Changing a nanobody's interface with a Thermaceae nuclease domain protein

The target is the Phage-Barnase-EndoU-ColicinE5/D-RelE like nuclease 3 domain-containing protein from Thermaceae.

Target sequence, possibly a single domain: MKLRSSLAIQDKIRQKHQVRLYEVAEAIRDPRRYTRRVEIEAEGTVYIIVGKTKSGRLLRVVYIAKKNGNWLKTALDAYPRDRKMYNRK

Starting nanobody, numbered sequentially along the chain: QVQLVESGGGLVQAGGSLRLSCAASGSTSSIQEMGWYRQAPGKQRELVAVIVPDLIMNYADSVEGRSTISSDNAKNTVYLQLSSLKPEDTAVYYCNARTPSRGNPRGSIGYWGQGTQVTVSS

A model of the two together, with the target as the first chain:
Amino acid sequence: MKLRSSLAIQDKIRQKHQVRLYEVAEAIRDPRRYTRRVEIEAEGTVYIIVGKTKSGRLLRVVYIAKKNGNWLKTALDAYPRDRKMYNRK
Amino acid sequence: QVQLVESGGGLVQAGGSLRLSCAASGSTSSIQEMGWYRQAPGKQRELVAVIVPDLIMNYADSVEGRSTISSDNAKNTVYLQLSSLKPEDTAVYYCNARTPSRGNPRGSIGYWGQGTQVTVSS
């Protein structure tokens, strides 16, 4: 899977959440990742991935599937609910 | 330890194209991401494009649609294809690579190449 991003999104996740793009890549490749799909009329298909980085950090990654590719919307440390769902697997 | 060598810069007329190359050597298996930055005279160095090889690509808005970043992992090389070049693209282009910091799992160490000059004439 290939993700696209912008400088604004990269800066937001780095500054606000201390998340680097390579960590996003590691989380979405986690074979134990949890994925949820939501259809939003004005935005299209939104995906939420909860996955672990190689260092063991659990991330919540949000992207939007558009005609021209998959666009990273945000990434941050997983919420407690995300962690519970991930650990139940 | 990572060494980066850029090549492919030069003088080109407006509307032309160039492909920049960045060859990485040393401890290349530890590279987490690579990118291209540029610095025009009297300006701050700015991000052009970033790649996590074979997965994530990110571009500056100023070059979106006019640039493509790609990688050849077998050669440890990252490319930046520039097209529809404008005089304002004139700058020294730098390759960057980041690797994990040994003492901090969320930290990283940045390595820079020497730069390659791109000059776009009108």

All structures and outcomes here are predicted rather than measured, so real binding may differ.

1. What happens with L55→I in the binder's CDR2? The calculation is indifferent, and the starting design remains the baseline. Both isomers rest against target A25, I28 and R29 and share a backbone hydrogen bond with target L3, so either branching pattern seems to fit. A salt bridge from binder E64 to target R4 disappears without evident net cost.

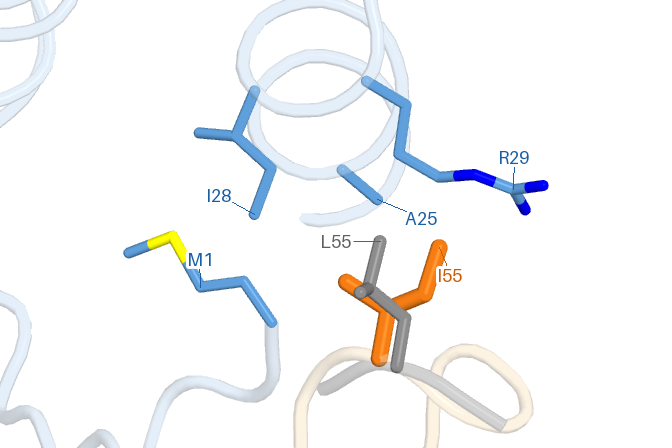
L55→I beside target M1, A25, I28 and R29, with the old side chain gray, the new one orange and target residues blue. Throughout, dashed lines are the polar contacts of just the one model drawn; a bond that most other predictions lack is treated as absent in the text.

2. How does R98→P in CDR3 fare? It is expected to hurt. Binder R98 sits near target R20, so removing it takes away a like charge, yet the candidate can no longer be placed reliably on the target. Proline restricts the backbone and lacks an amide hydrogen, which may disturb the base of the loop.

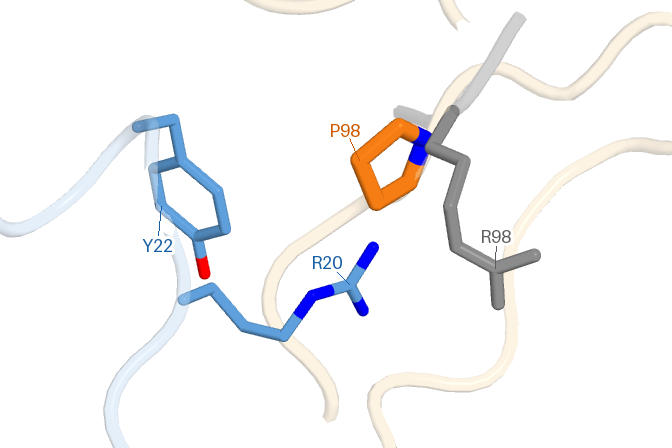
R98→P with target R20 and Y22.

3. What about Q32→M/M57→D, in CDR1 and CDR2? The calculation disfavors the pair. In the baseline, binder Q32 touches target Y22 and binder M57 pairs its backbone with target L3; the candidate has no dependable binding arrangement. Aspartate generally suits strand pairing poorly, but neither change is tested alone.

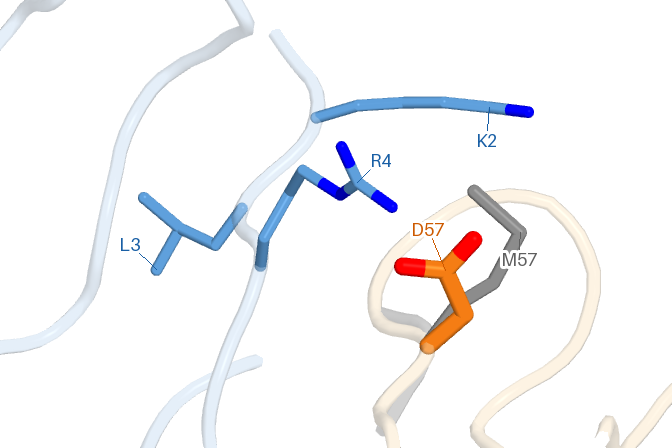
M57→D with target K2, L3 and R4.

4. What does P53→L do in CDR2? The modelled interface improves greatly, and this becomes the baseline. Proline only grazes target R29, whereas leucine lies against target Y22 and A25 and hydrogen bonds to R29 through its backbone. Binder D54 gains a salt bridge to target K2, and binder M57 and Y59 meet target R4. Covering the helix and freeing the backbone may seat CDR2 better, outweighing the loss of binder R106's packing against target R57 and binder S108's hydrogen bond to target R20.

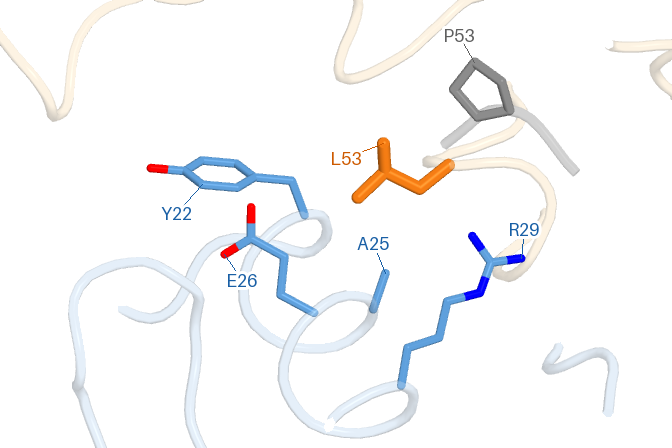
P53→L with target Y22, A25, E26 and R29.

5. Does Q32→R in CDR1 matter? It is expected to enhance affinity and joins the baseline. Arginine, like glutamine, leans on target Y22. A positive side chain can interact favorably with an aromatic ring, but that is an inference: the only new contact brings binder R106 near the like charge of target R20, which does not explain the gain.

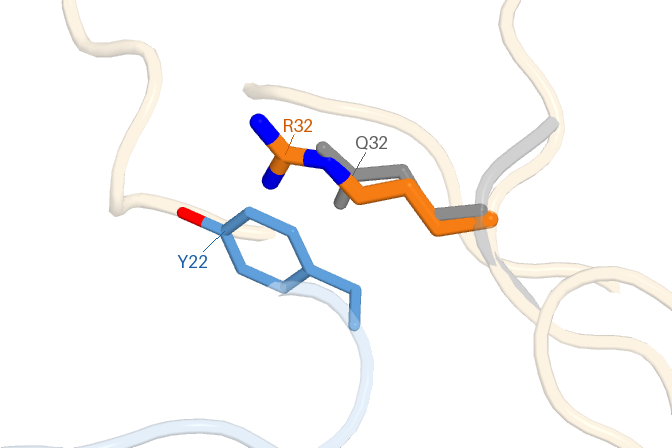
Q32→R with target Y22.

6. What follows from G107→D in CDR3? Predicted affinity hardly moves, so glycine stays. Glycine has no consistent target contact, while aspartate forms a salt bridge with target R20, and binder R32 adds a hydrogen bond to target Y22. The cost of taking these polar groups out of water may cancel their benefit.

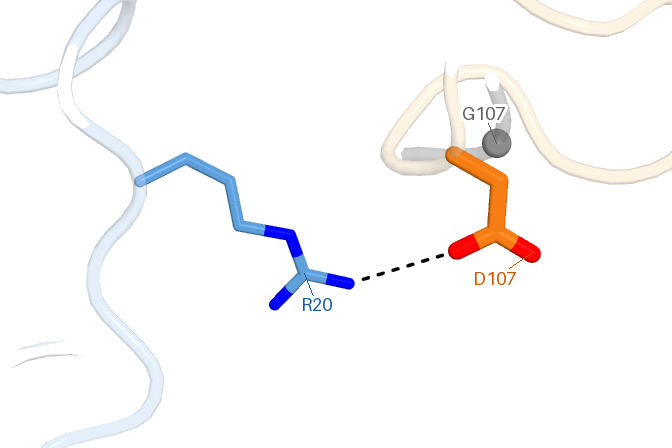
G107→D with target R20.

7. Where does L53→P/N58→R, both in CDR2, lead? The modelled interface deteriorates sharply, leaving no trustworthy placement. Restoring proline undoes the earlier gain at target Y22 and A25. Arginine also replaces an asparagine that hydrogen bonds to target Q10 and the backbone of target S6. The reversal could account for much of the damage, so arginine's share is unknown.

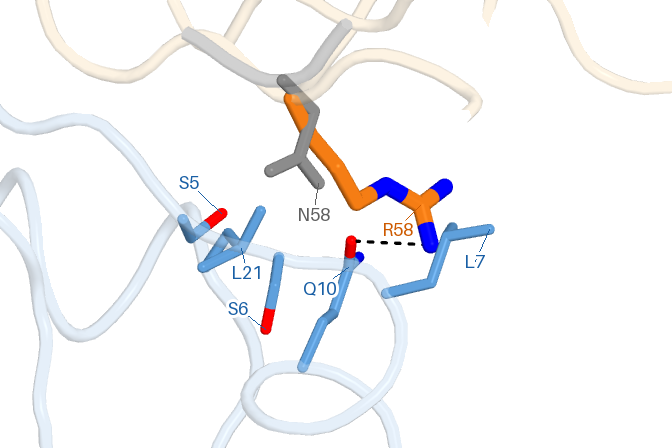
N58→R with target S5, S6, L7, Q10 and L21.

8. How does an aromatic ring, L53→Y, compare? The calculation has no clear preference, and leucine is retained. Tyrosine preserves the contacts with target Y22, A25 and R29, and adds packing and a hydrogen bond with target E26. Covering this helical surface seems to be what counts, and leucine already does that.

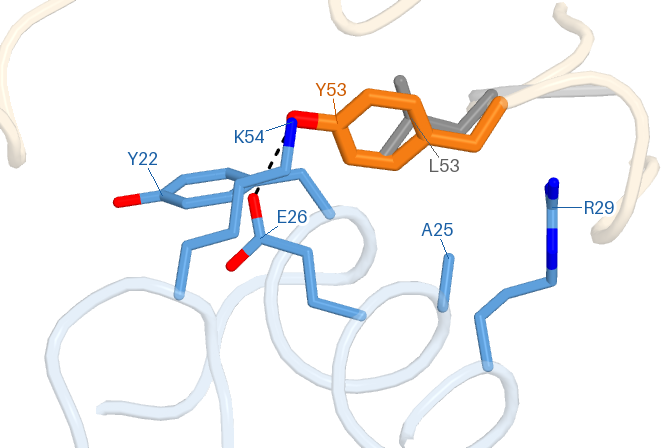
L53→Y with target Y22, A25, E26, R29 and K54.

9. What does one more carbon, V52→L in CDR2, bring? It is expected to reduce affinity. Either residue touches target L21 and Y22, but neighboring binder L53 now leaves target Y22 and settles against R29. The larger side chain may push its neighbor off a useful contact.

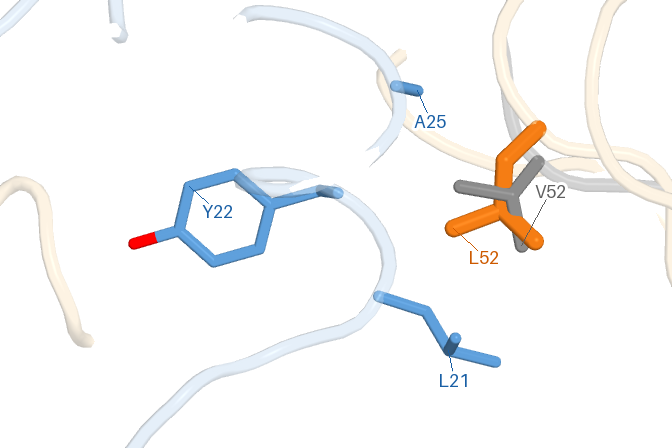
V52→L with target L21, Y22 and A25.

10. What is the effect of R32→Y/N58→D? The pair is strongly disfavored by the calculation. Tyrosine still meets target Y22, but aspartate only brushes target S5, S6, L7 and Q10, losing asparagine's hydrogen bonds. Aspartate has no side-chain donor and places a charge near nonpolar L7, making it the likelier cause, although losing binder R32 may contribute.

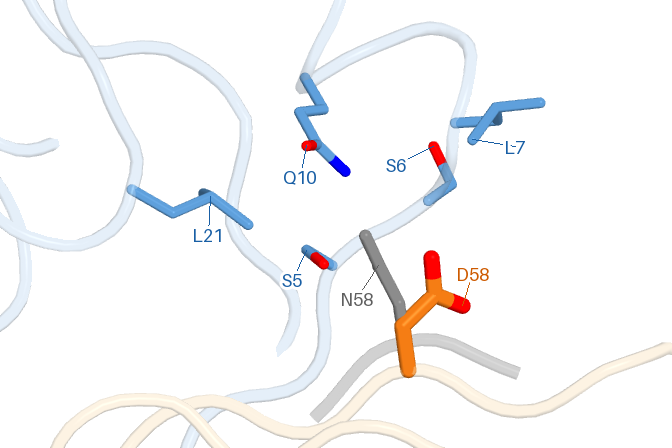
N58→D with target S5, S6, L7, Q10 and L21.

11. And R32→E/R106→Y, in CDR1 and CDR3? This is expected to hurt considerably, even though glutamate keeps the contact with target Y22 and forms a salt bridge with target R20. In the baseline, binder R106 has a salt bridge to target E23 and hydrogen bonds with target Q18 and R20; tyrosine merely rests on Q18. Those links may outweigh arginine's closeness to positive target R20 and R57, though the two changes cannot be separated.

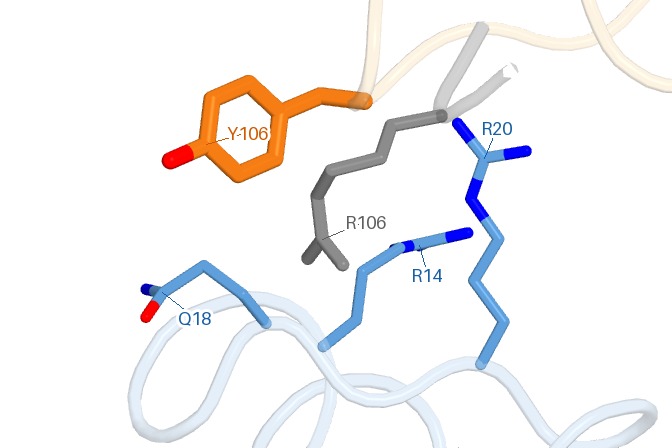
R106→Y with target R14, Q18 and R20, the old binder overlaid on the new pose.

12. How is I56→R in CDR2 received? Predicted affinity falls steeply. Isoleucine sits among target L3, L21, V24 and A25, a hydrophobic patch where strand meets helix. Arginine finds no lasting contact and the binder adopts a different pose, probably because that patch offers nothing to compensate for burying a charge.

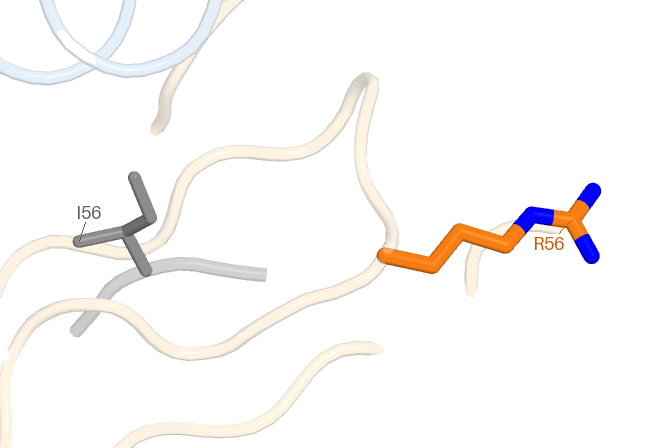
I56→R, the old binder overlaid on the new pose, with no target residue near enough to draw.

13. What comes of L55→F/R106→T? The modelled interface deteriorates. Phenylalanine keeps leucine's contacts and adds packing against target M1 and L3. Threonine retains the backbone hydrogen bond to target R20 but loses the links to target Q18 and E23, while binder R98 approaches the like charge of R20. Losing R106 is again a plausible cause, though phenylalanine cannot be cleared.

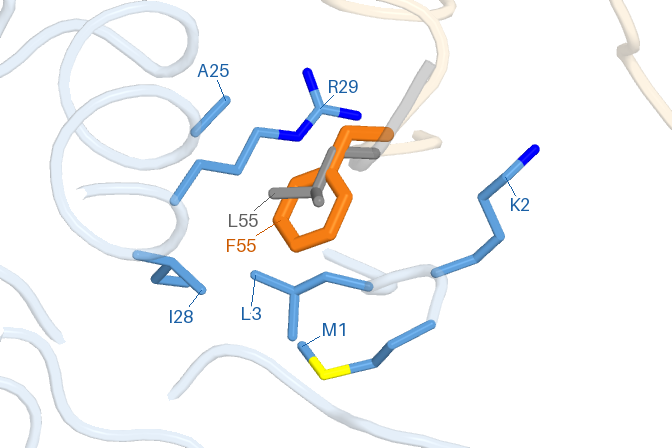
L55→F with target M1, L3, A25, I28 and R29.

14. How do neighboring CDR2 changes, M57→I/N58→V, turn out? They are expected to help, and both enter the baseline. Isoleucine keeps methionine's contacts with target K2 and R4 and its backbone pairing with target L3 and S5. Valine gives up asparagine's hydrogen bonds and lies against target S5 and L7, while binder L55 reaches target M1. Both new residues are beta-branched and may steady the paired strand, but neither can be credited alone.

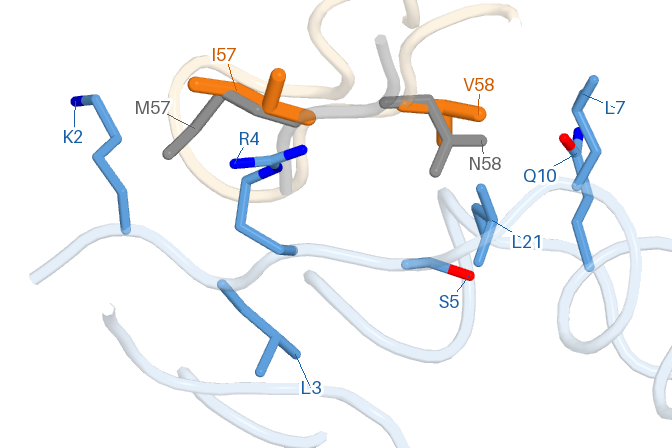
M57→I/N58→V with target K2, L3, R4, S5, L7 and Q10.

15. What if D54→G removes a CDR2 side chain? Little change in affinity is expected, and the baseline stands. The salt bridge to target K2 goes, as does binder L55's contact with target M1, but the backbone hydrogen bond to K2 survives. The charge pair appears dispensable.

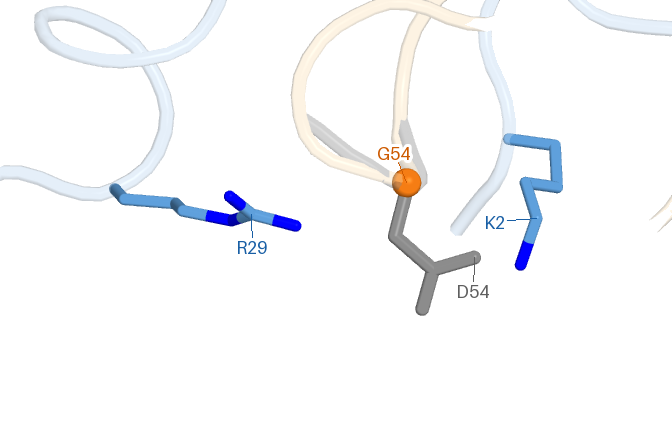
D54→G with target K2 and R29.

16. What do two aromatics in CDR2, V52→F/I56→W, produce? The calculation disfavors them heavily. The smaller residues together cover target L3, L21, Y22, V24 and A25, whereas the candidate has no reliable fit. Hydrophobicity alone seems insufficient here: one or both rings probably exceed the available room.

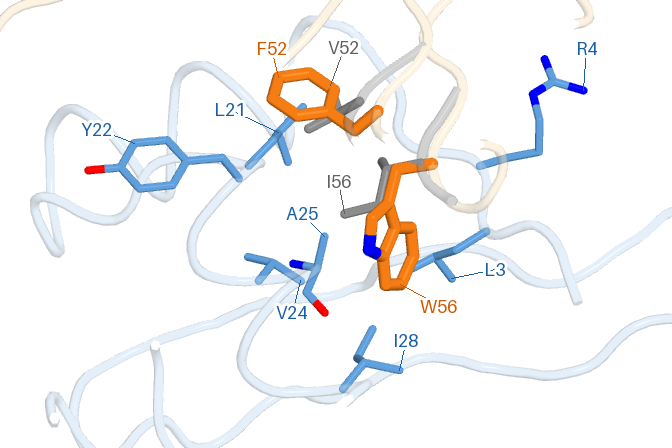
V52→F/I56→W overlaid on the earlier design's pose, with target L3, L21, Y22, V24 and A25.

17. Does V58→L make a difference? The modelled interface is about as good, so valine remains. Leucine touches target S6 and Q10 as well as S5 and L7, and binder D54 gains a backbone hydrogen bond to target R29. However, binder framework residue L47 loses target L7, so gains and losses may balance.

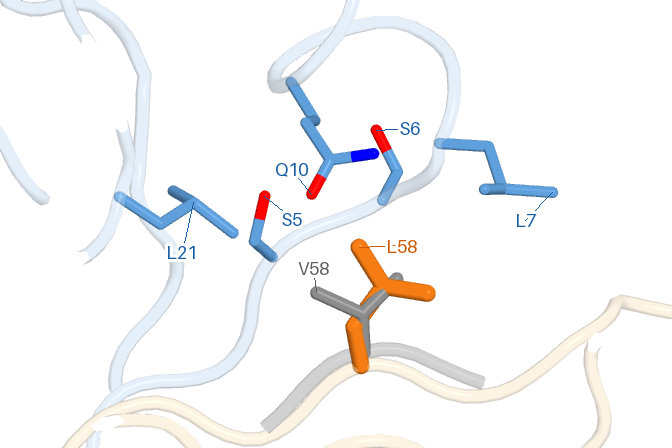
V58→L with target S5, S6, L7, Q10 and L21.

18. What about one carbon fewer, I56→V? It is neutral in the calculation and is not adopted. Valine no longer reaches target V24 but keeps L3, L21 and A25, and binder D54 gains a backbone hydrogen bond to target R29. The patch apparently tolerates a slightly smaller aliphatic residue.

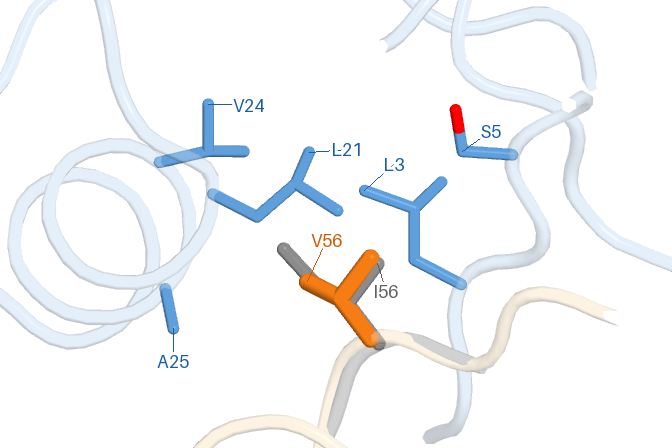
I56→V with target L3, S5, L21, V24 and A25.

19. How does D54→Q play out? Predicted affinity is essentially unchanged, and aspartate stays. Like glycine, glutamine loses the salt bridge to target K2 and keeps the backbone hydrogen bond. Three quite different residues fare alike, suggesting that this position contributes mainly through its backbone.

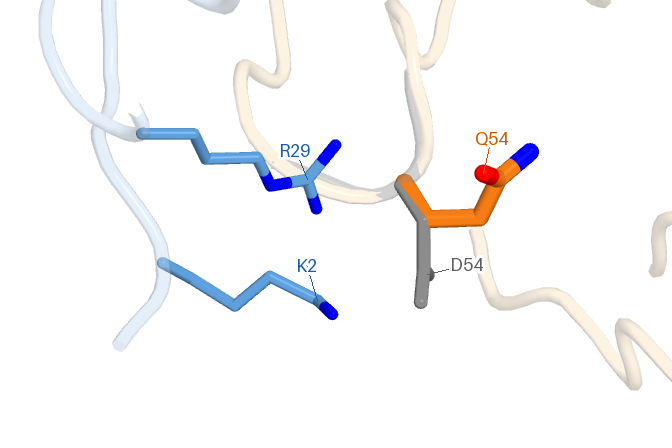
D54→Q with target K2 and R29.

The best design is candidate 14, which carries Q32→R/P53→L/M57→I/N58→V. The calculation favors it greatly over the start and predicts its interface with confidence.

Final sequence: QVQLVESGGGLVQAGGSLRLSCAASGSTSSIREMGWYRQAPGKQRELVAVIVLDLIIVYADSVEGRSTISSDNAKNTVYLQLSSLKPEDTAVYYCNARTPSRGNPRGSIGYWGQGTQVTVSS

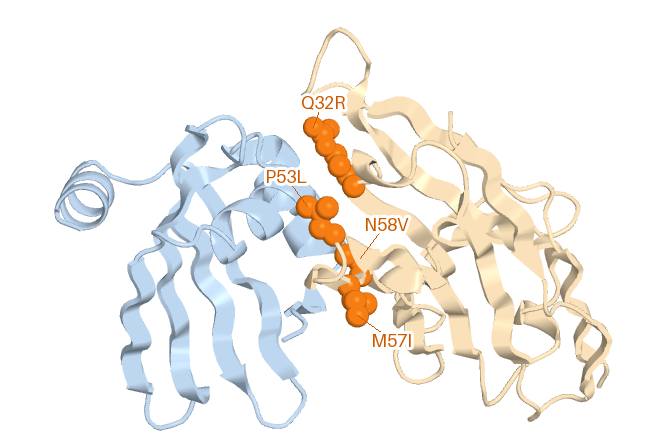
The whole final complex, with the target pale blue, the binder pale orange and side chains that differ from the start as orange spheres.

What, then, does this target want? The predictions favor a CDR2 that pairs its backbone, through binder positions 55 and 57, with the target strand at L3 and S5, while laying nonpolar side chains on the target helix from L21 to R29. On the binder, that means valine at 52, leucine or tyrosine at 53, leucine or isoleucine at 55, and isoleucine or valine at 56. Isoleucine at 57 does well together with valine or leucine at 58, and position 54 is permissive. Outside CDR2, the predictions favor arginine at 32 against target Y22 and, less certainly, keeping arginine at 106 near target E23.

They disfavor proline at binder 53 or 98, leucine at 52, arginine at 56, and aromatics at both 52 and 56. Charged residues at 57 or 58 are suspect, though tested only alongside other changes. Adding a salt bridge to target R20 or removing the one to target K2 makes little predicted difference on its own; well-sized nonpolar side chains along a paired backbone appear to matter more.